Nanobody variants against a GPW/gp25 family protein

A helical methionine stood out in the binding site on the target, a GPW/gp25 family protein from Alteromonadales. It belonged to a largely nonpolar helical surface bordered by arginines, a tyrosine and a short strand. All structures and outcomes here were computed, so statements about binding describe predicted interface quality and were not tested by experiment.

Target sequence: MWQGMNKSTGRKITDAEHISQSVTDIITTPIGSRVMRRNYGSYVPRLLDYPQNNATRMRLIAATVMALTDFEPRIRVRKVEIYADKGGKMLMTINADRADSGEMLTLENIRMTTA

Starting nanobody sequence: QLQLVESGGGLVQAGGSMRLSCAASGSIEKYIMGWHRQAPGKQRELVAAIVGEITLYDDSVKGRFTISRDNTKNTVYLQMNSLKVEDTAVYYCARIDLISGVGYDYWGQGTQVTVSS

Modelled complex:
Amino acid sequence: MWQGMNKSTGRKITDAEHISQSVTDIITTPIGSRVMRRNYGSYVPRLLDYPQNNATRMRLIAATVMALTDFEPRIRVRKVEIYADKGGKMLMTINADRADSGEMLTLENIRMTTA
Amino acid sequence: QLQLVESGGGLVQAGGSMRLSCAASGSIEKYIMGWHRQAPGKQRELVAAIVGEITLYDDSVKGRFTISRDNTKNTVYLQMNSLKVEDTAVYYCARIDLISGVGYDYWGQGTQVTVSS
Repeated sequence: MWQGMNKSTGRKITDAEHISQSVTDIITTPIGSRVMRRNYGSYVPRLLDYPQNNATRMRLIAATVMALTDFEPRIRVRKVEIYADKGGKMLMTINADRADSGEMLTLENIRMTTA
Repeated sequence: QLQLVESGGGLVQAGGSMRLSCAASGSIEKYIMGWHRQAPGKQRELVAAIVGEITLYDDSVKGRFTISRDNTKNTVYLQMNSLKVEDTAVYYCARIDLISGVGYDYWGQGTQVTVSS
């Protein structure tokens, strides 16, 4: 019998995982690519084709914040950091507050591309 | 049509401070607002942007400049501290389009900032 799991604790972990999955999906989904939700997604995938300089970095951050404001109301974004891993893949870390509690939430190593 | 009117520019000594204002003719609350600058002989560059509660800065101004906004007055501000001669430029308020050529950027006419040594 699995007795080490609290339903309340499990639900809280599941909520955080669902938020992380939703954030990743929003960021990596090109706007217009979903048949049922044509406004859903972000401009992030399109911006990754631009020359990667400081202006593009600022646009990537802004595109992320706008998309999450529209499509992930369970969080309020406080900071977005963009970096590359050792393989050159672009990653994002998002610091946010949960909208319902004010509790801090950090979403680490979000891939900006589908892989 | 959204109209943006900048004010507050002028001459300031290096190390000084200046505050720019941008009055918008319509709501700015759900939009990306930004300040760009263009120095003589250079391309226009994004200096700072604000979206929701998030502020974004070019590395050259981080720690010295602060963007803010008052949604009830439809006004965006740029507080510029510790000014350097290289900050000399025409500063433009803008509602920023994330994808060039897909939507429309709205621009003010600009305000000159001159930093003397």

Residues were numbered sequentially along each chain, not by an antibody scheme, and every swap was in the binder. Initially, binder Ile32 in CDR1 and Val51 in CDR2 shared target Ala62 and Met66, while framework Leu46 met that prominent methionine, target Met58. Binder Glu53 formed salt bridges with target Arg76 and Arg78, and CDR3 reached target Tyr43. Each step was compared with the reference, the best design up to that point.

Step 1 made I54V+G103W. Binder Ile54 had touched target Val65, Val77 and Arg78, whereas Gly103 had no steady partner. The pair was predicted to boost binding and became the reference. Val54 kept the same neighbours, Trp103 reached target Leu47 and Arg59, and binder Leu98 and Gly101 gained backbone hydrogen bonds to target Tyr43. Broader CDR3 contact may have helped, but neither swap was tested alone.

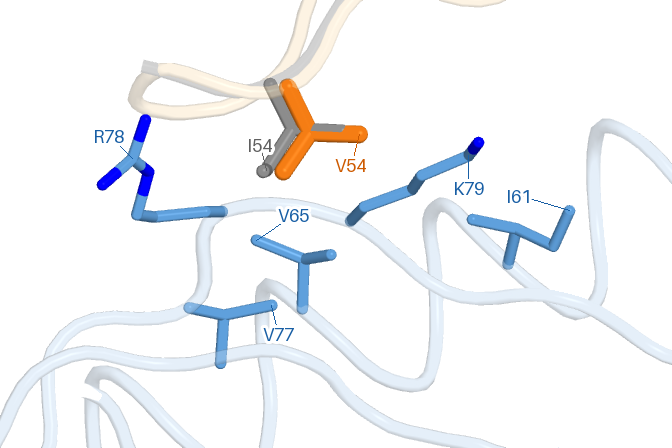
I54V near target Val65, Val77 and Arg78, with the old side chain gray, the new one orange and target residues blue. Throughout, dashed lines are the polar contacts of just the one model drawn; only those that persist from model to model count as bonds in the text.

Step 2, V54Q, replaced the valine lying against target Val65, Val77 and Arg78. It came out far behind in the prediction. Gln54 instead met target Lys79 and hydrogen-bonded to the backbone of Val80, apparently a poor exchange for the nonpolar packing.

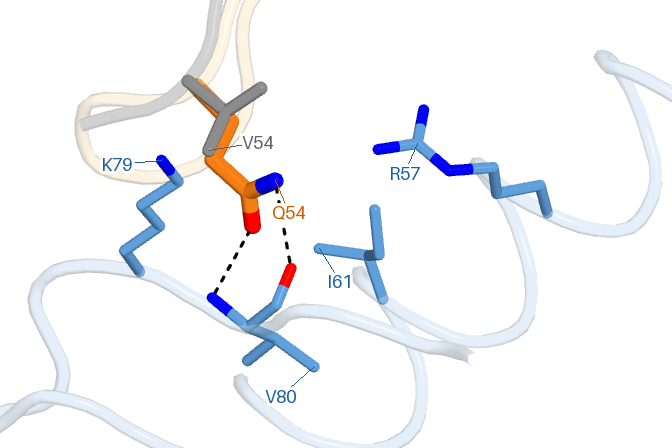
V54Q near target Lys79 and Val80, with the old binder laid onto the new pose.

In step 3, V51T altered a residue touching target Ala62, Val65 and Met66. The swap was expected to hurt. Thr51 retained the first two contacts but lost Met66. Threonine resembles valine in shape, so its hydroxyl was probably unwelcome on this nonpolar patch.

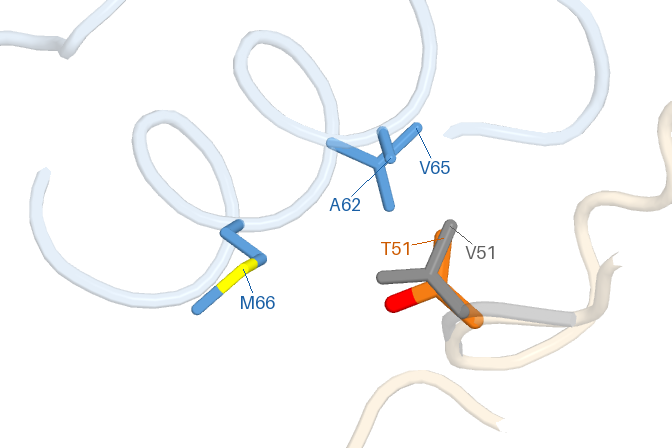
V51T beside target Ala62, Val65 and Met66.

Step 4 tried V54I+D105V. Binder Val54 had rested on target Val65, Val77 and Arg78, and Asp105 had formed a salt bridge with target Arg59. The variant was far inferior by the score. It could not be placed reliably on the target, so the roles of the removed charge and the restored isoleucine remained unclear.

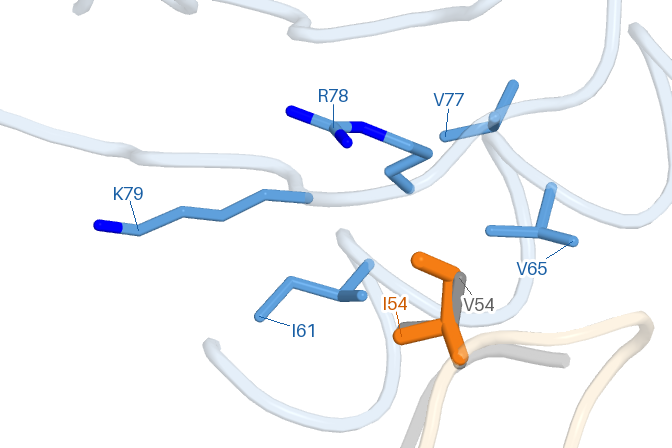
V54I with target Val65, Val77 and Arg78.

Step 5 introduced L56R where leucine had contacted target Met58, Ile61 and Ala62. This was predicted to diminish binding sharply. Arg56 still touched Met58 and Ile61 but lay close to target Arg57, and the binder shifted. Repulsion between the positive charges was a likely cause.

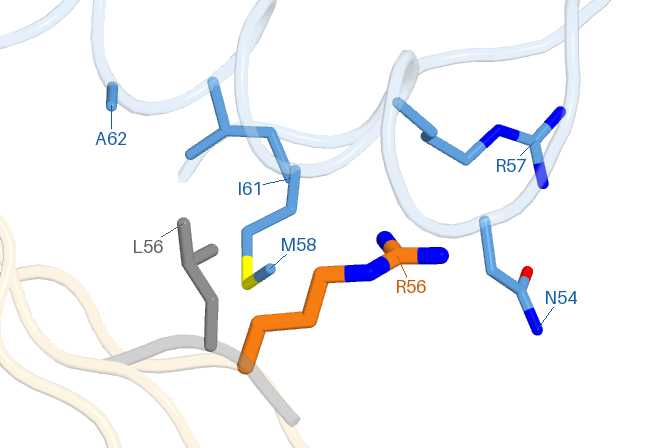
L56R among target Arg57, Met58 and Ile61.

Step 6 combined V51N+L56F. The valine had covered target Ala62, Val65 and Met66, and the leucine target Met58, Ile61 and Ala62. The pair came out far behind in the prediction. No dependable pose emerged to explain this, although a penalty for polar Asn51 would agree with the threonine result.

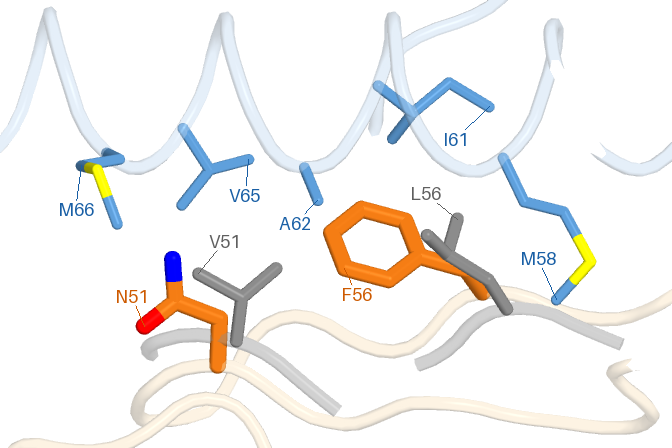
V51N+L56F with target Met58, Ile61, Ala62, Val65 and Met66.

Step 7 applied L56F alone, again replacing the leucine beside target Met58, Ile61 and Ala62. It was superior by the score and was carried forward. Phe56 spread across target Asn54, Arg57, Met58 and Ile61, and binder Ala49 also reached Met58. The broad, uncharged ring seemed to suit this surface, which implicated Asn51 in the preceding result.

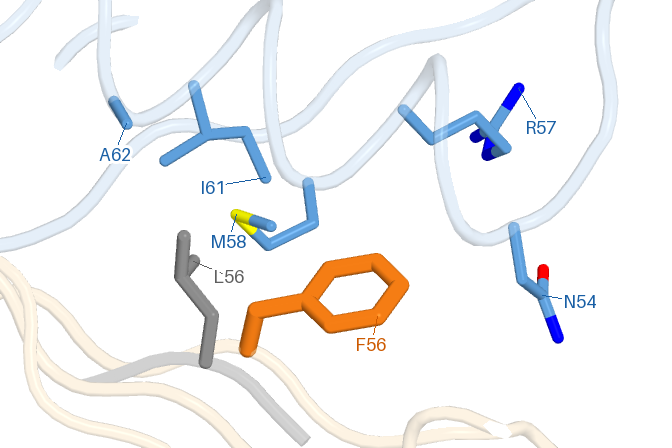
L56F against target Asn54, Arg57, Met58 and Ile61.

In step 8, V54L enlarged a side chain that now touched target Val65 and the strand from Val77 to Val80. It was expected to hurt considerably. Leu54 kept all those partners, and binder Asp105 gained a salt bridge to target Arg59, so the contacts did not explain the drop. The smaller, beta-branched valine may simply have fitted better.

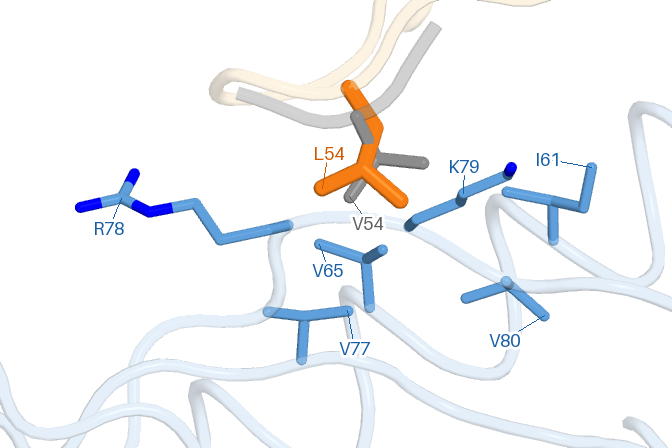
V54L beside target Val65 and Val77 through Val80.

Step 9 made I32L+S100T. Binder Ile32 had sat against target Ala62 and Met66, while Ser100 grazed target Tyr43. The pair was predicted to diminish binding. Leu32 traded target Met66 for Met58, Thr100 brushed target Tyr50 and Arg59, and the pose moved, separating binder Val54 from target Val77 and Arg78. That displacement could account for the loss, though either swap might have caused it.

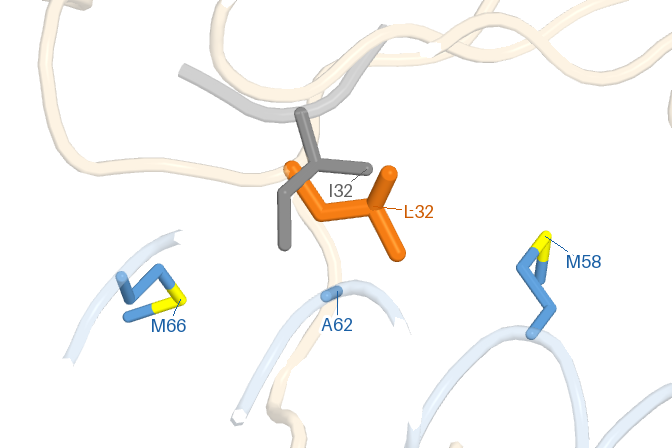
I32L near target Met58, Ala62 and Met66.

Step 10, D58S+G101Y, changed two hydrogen-bonding binder residues: Asp58 had bonded to target Asn54, and Gly101 had made a backbone bond to target Tyr43. The variant was inferior by the score. Ser58 had no lasting contact, and Tyr101 lay against target Tyr50. The new packing presumably failed to repay the lost bonds.

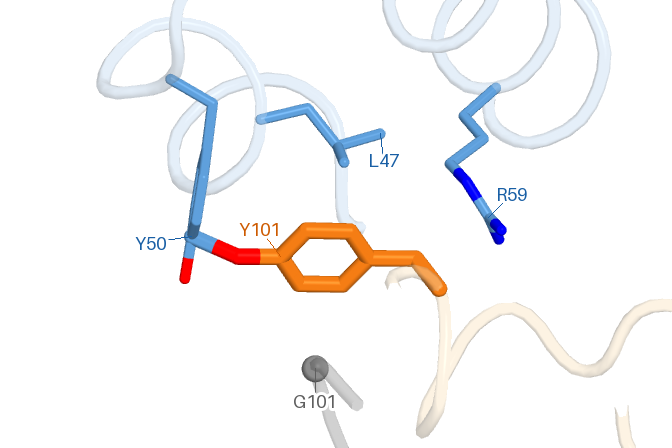
G101Y near target Leu47, Tyr50 and Arg59, with the old binder laid onto the new pose.

Step 11 introduced I96M at a CDR3 residue that only skimmed target Met58. It came out far behind in the prediction. Met96 made slight contact with target Met58 and Arg59, but the binder moved and its Phe56 left target Asn54 and Arg57. Ile96 may have supported the loop's shape despite making little contact itself.

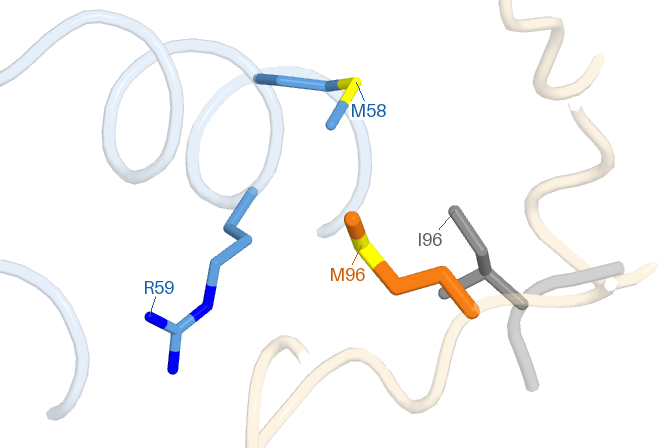
I96M near target Met58 and Arg59.

In step 12, A49V added bulk to the alanine touching target Met58. It was predicted to diminish binding greatly. Val49 kept that contact, but in a shifted pose that again drew binder Phe56 away from target Asn54 and Arg57. There was probably little room for more than a methyl group.

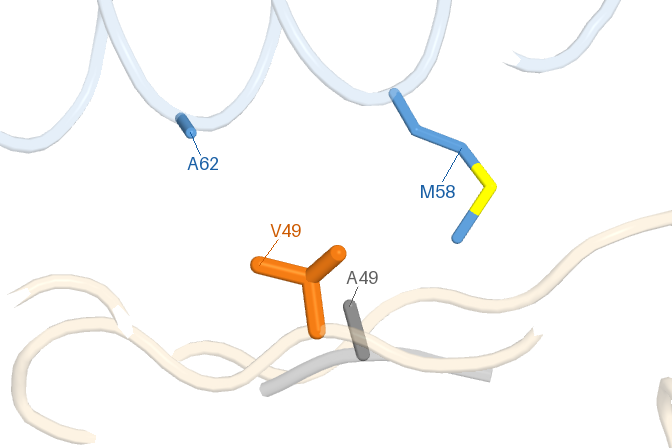
A49V beside target Met58 and Ala62.

Step 13, I32M, replaced the isoleucine on target Ala62 and Met66. It was far inferior by the score. Met32 touched target Met58 and Ala62 instead, the pose changed, and binder Ala49 lost Met58. The flexible chain seemed less able than isoleucine to hold the binder in place along the helix.

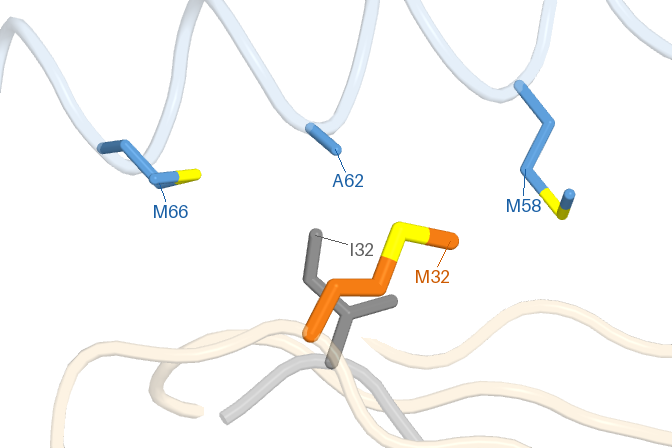
I32M with target Met58, Ala62 and Met66.

Step 14 tried I32Y at the same contact with target Ala62 and Met66. It was expected to hurt badly. Tyr32 also exchanged Met66 for Met58, and binder Asp58 lost its hydrogen bond to target Asn54. Every replacement for Ile32 had given up Met66, suggesting that shape mattered here beyond nonpolar character.

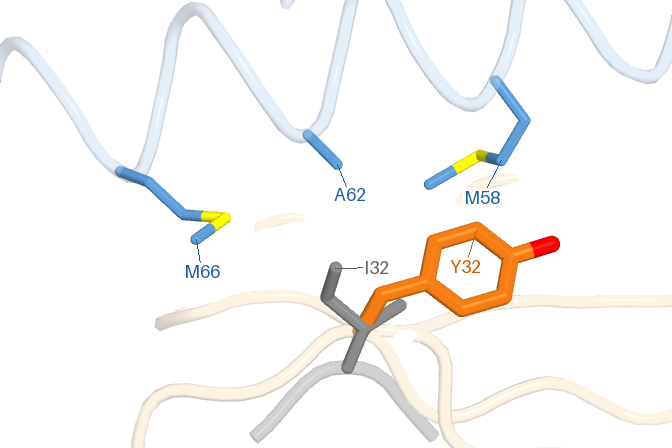
I32Y alongside target Met58, Ala62 and Met66.

In step 15, D58V removed the aspartate that hydrogen-bonded to target Asn54. The variant came out ahead in the prediction and became the reference. Val58 rested against the same asparagine, with no contact changes elsewhere. Valine may have preserved contact without the cost of stripping water from a charged group.

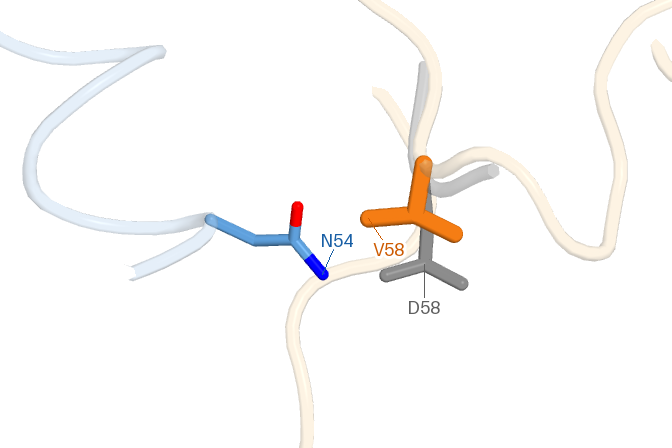
D58V beside target Asn54.

Step 16 made V51Y where valine had touched target Ala62 and Val65. It was inferior by the score. Tyr51 contacted target Val65 and Met66 but left Ala62, and binder Val54 lost target Lys79. Together with the threonine and asparagine variants, this suggested a preference for a small, nonpolar side chain.

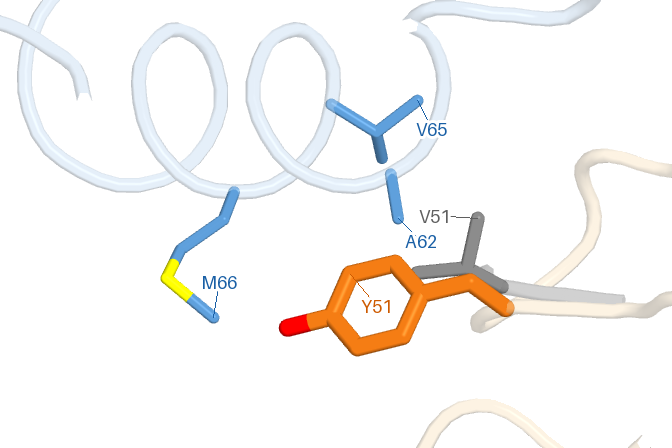
V51Y near target Ala62, Val65 and Met66.

Step 17, V58H, changed the valine next to target Asn54. It was predicted to diminish binding strongly. His58 still touched the asparagine, but binder Phe56 no longer did, and binder Ala49 lost target Met58. The larger, polar ring may have disturbed the neighbouring packing.

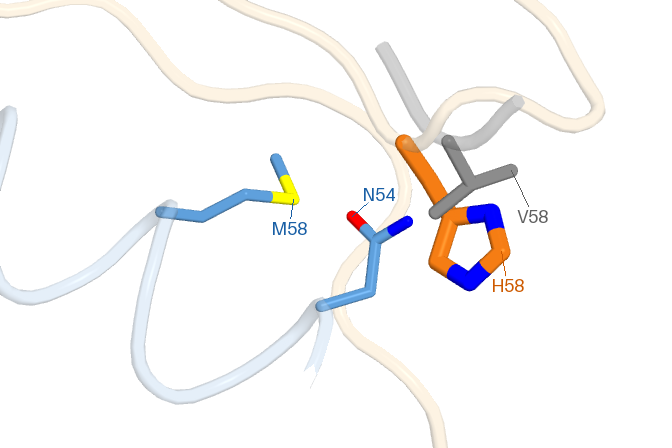
V58H with target Asn54 and Met58.

Step 18 combined S100F+W103E. Binder Ser100 had lightly touched target Tyr43, and Trp103 had lain against target Leu47 and Arg59. The pair came out about level in the prediction, and the reference was retained. Neither new residue made steady contact, but binder Asp97 and Leu98 gained backbone hydrogen bonds to target Arg59. Those bonds may have compensated for the missing tryptophan.

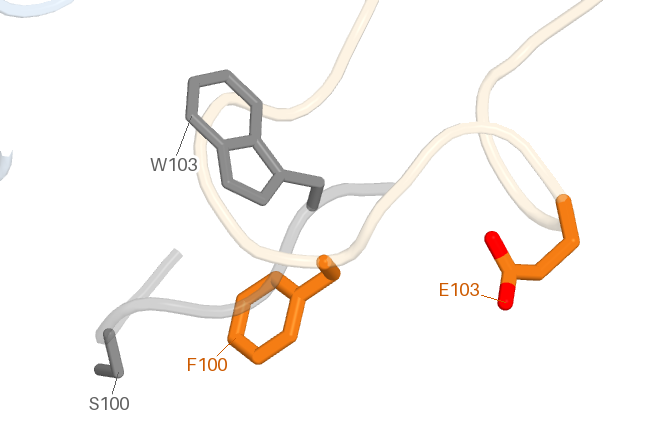
S100F+W103E with the old binder laid onto the new pose and no target residue close enough to draw.

The best design overall was that of step 15, carrying I54V+L56F+D58V+G103W. It was far superior to the start by the score, and its interface was predicted with confidence.

Final sequence: QLQLVESGGGLVQAGGSMRLSCAASGSIEKYIMGWHRQAPGKQRELVAAIVGEVTFYVDSVKGRFTISRDNTKNTVYLQMNSLKVEDTAVYYCARIDLISGVWYDYWGQGTQVTVSS

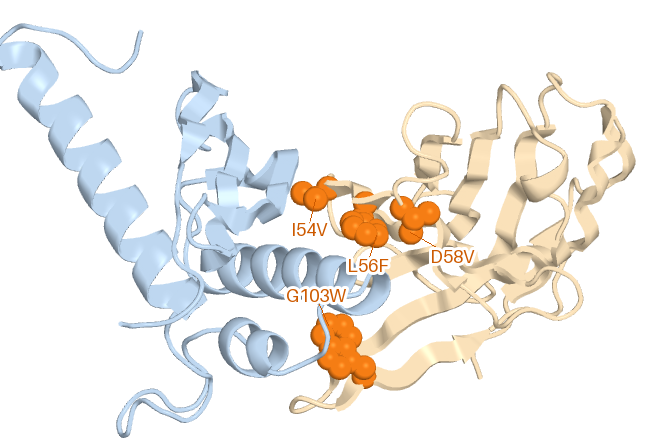
The final complex, with the target pale blue, the binder pale orange and side chains that differ from the start as orange spheres.

The predictions favored a closely fitted, nonpolar binder surface along the target helix from Asn54 to Met66. On the binder, this meant isoleucine at 32 over target Ala62 and Met66, alanine at 49 against target Met58, and compact valines at 51, 54 and 58. Phenylalanine was preferred at 56, spanning target Asn54, Arg57, Met58 and Ile61. Binder Leu46 on target Met58 and the salt bridge from binder Glu53 to target Arg78 persisted, although neither position was varied. CDR3 covered target Tyr43 through Leu98 and Gly101, and target Leu47 and Arg59 through Trp103, which appeared replaceable in at least one combination.

The predictions disfavored polar or larger residues at binder positions 51 and 54, added bulk at 49, histidine at 58, a positive charge facing target Arg57, and the tested replacements of binder Ile32 and Ile96. Even exchanges between nonpolar residues were often costly, so this target appeared to require the right shape as well as the right chemistry.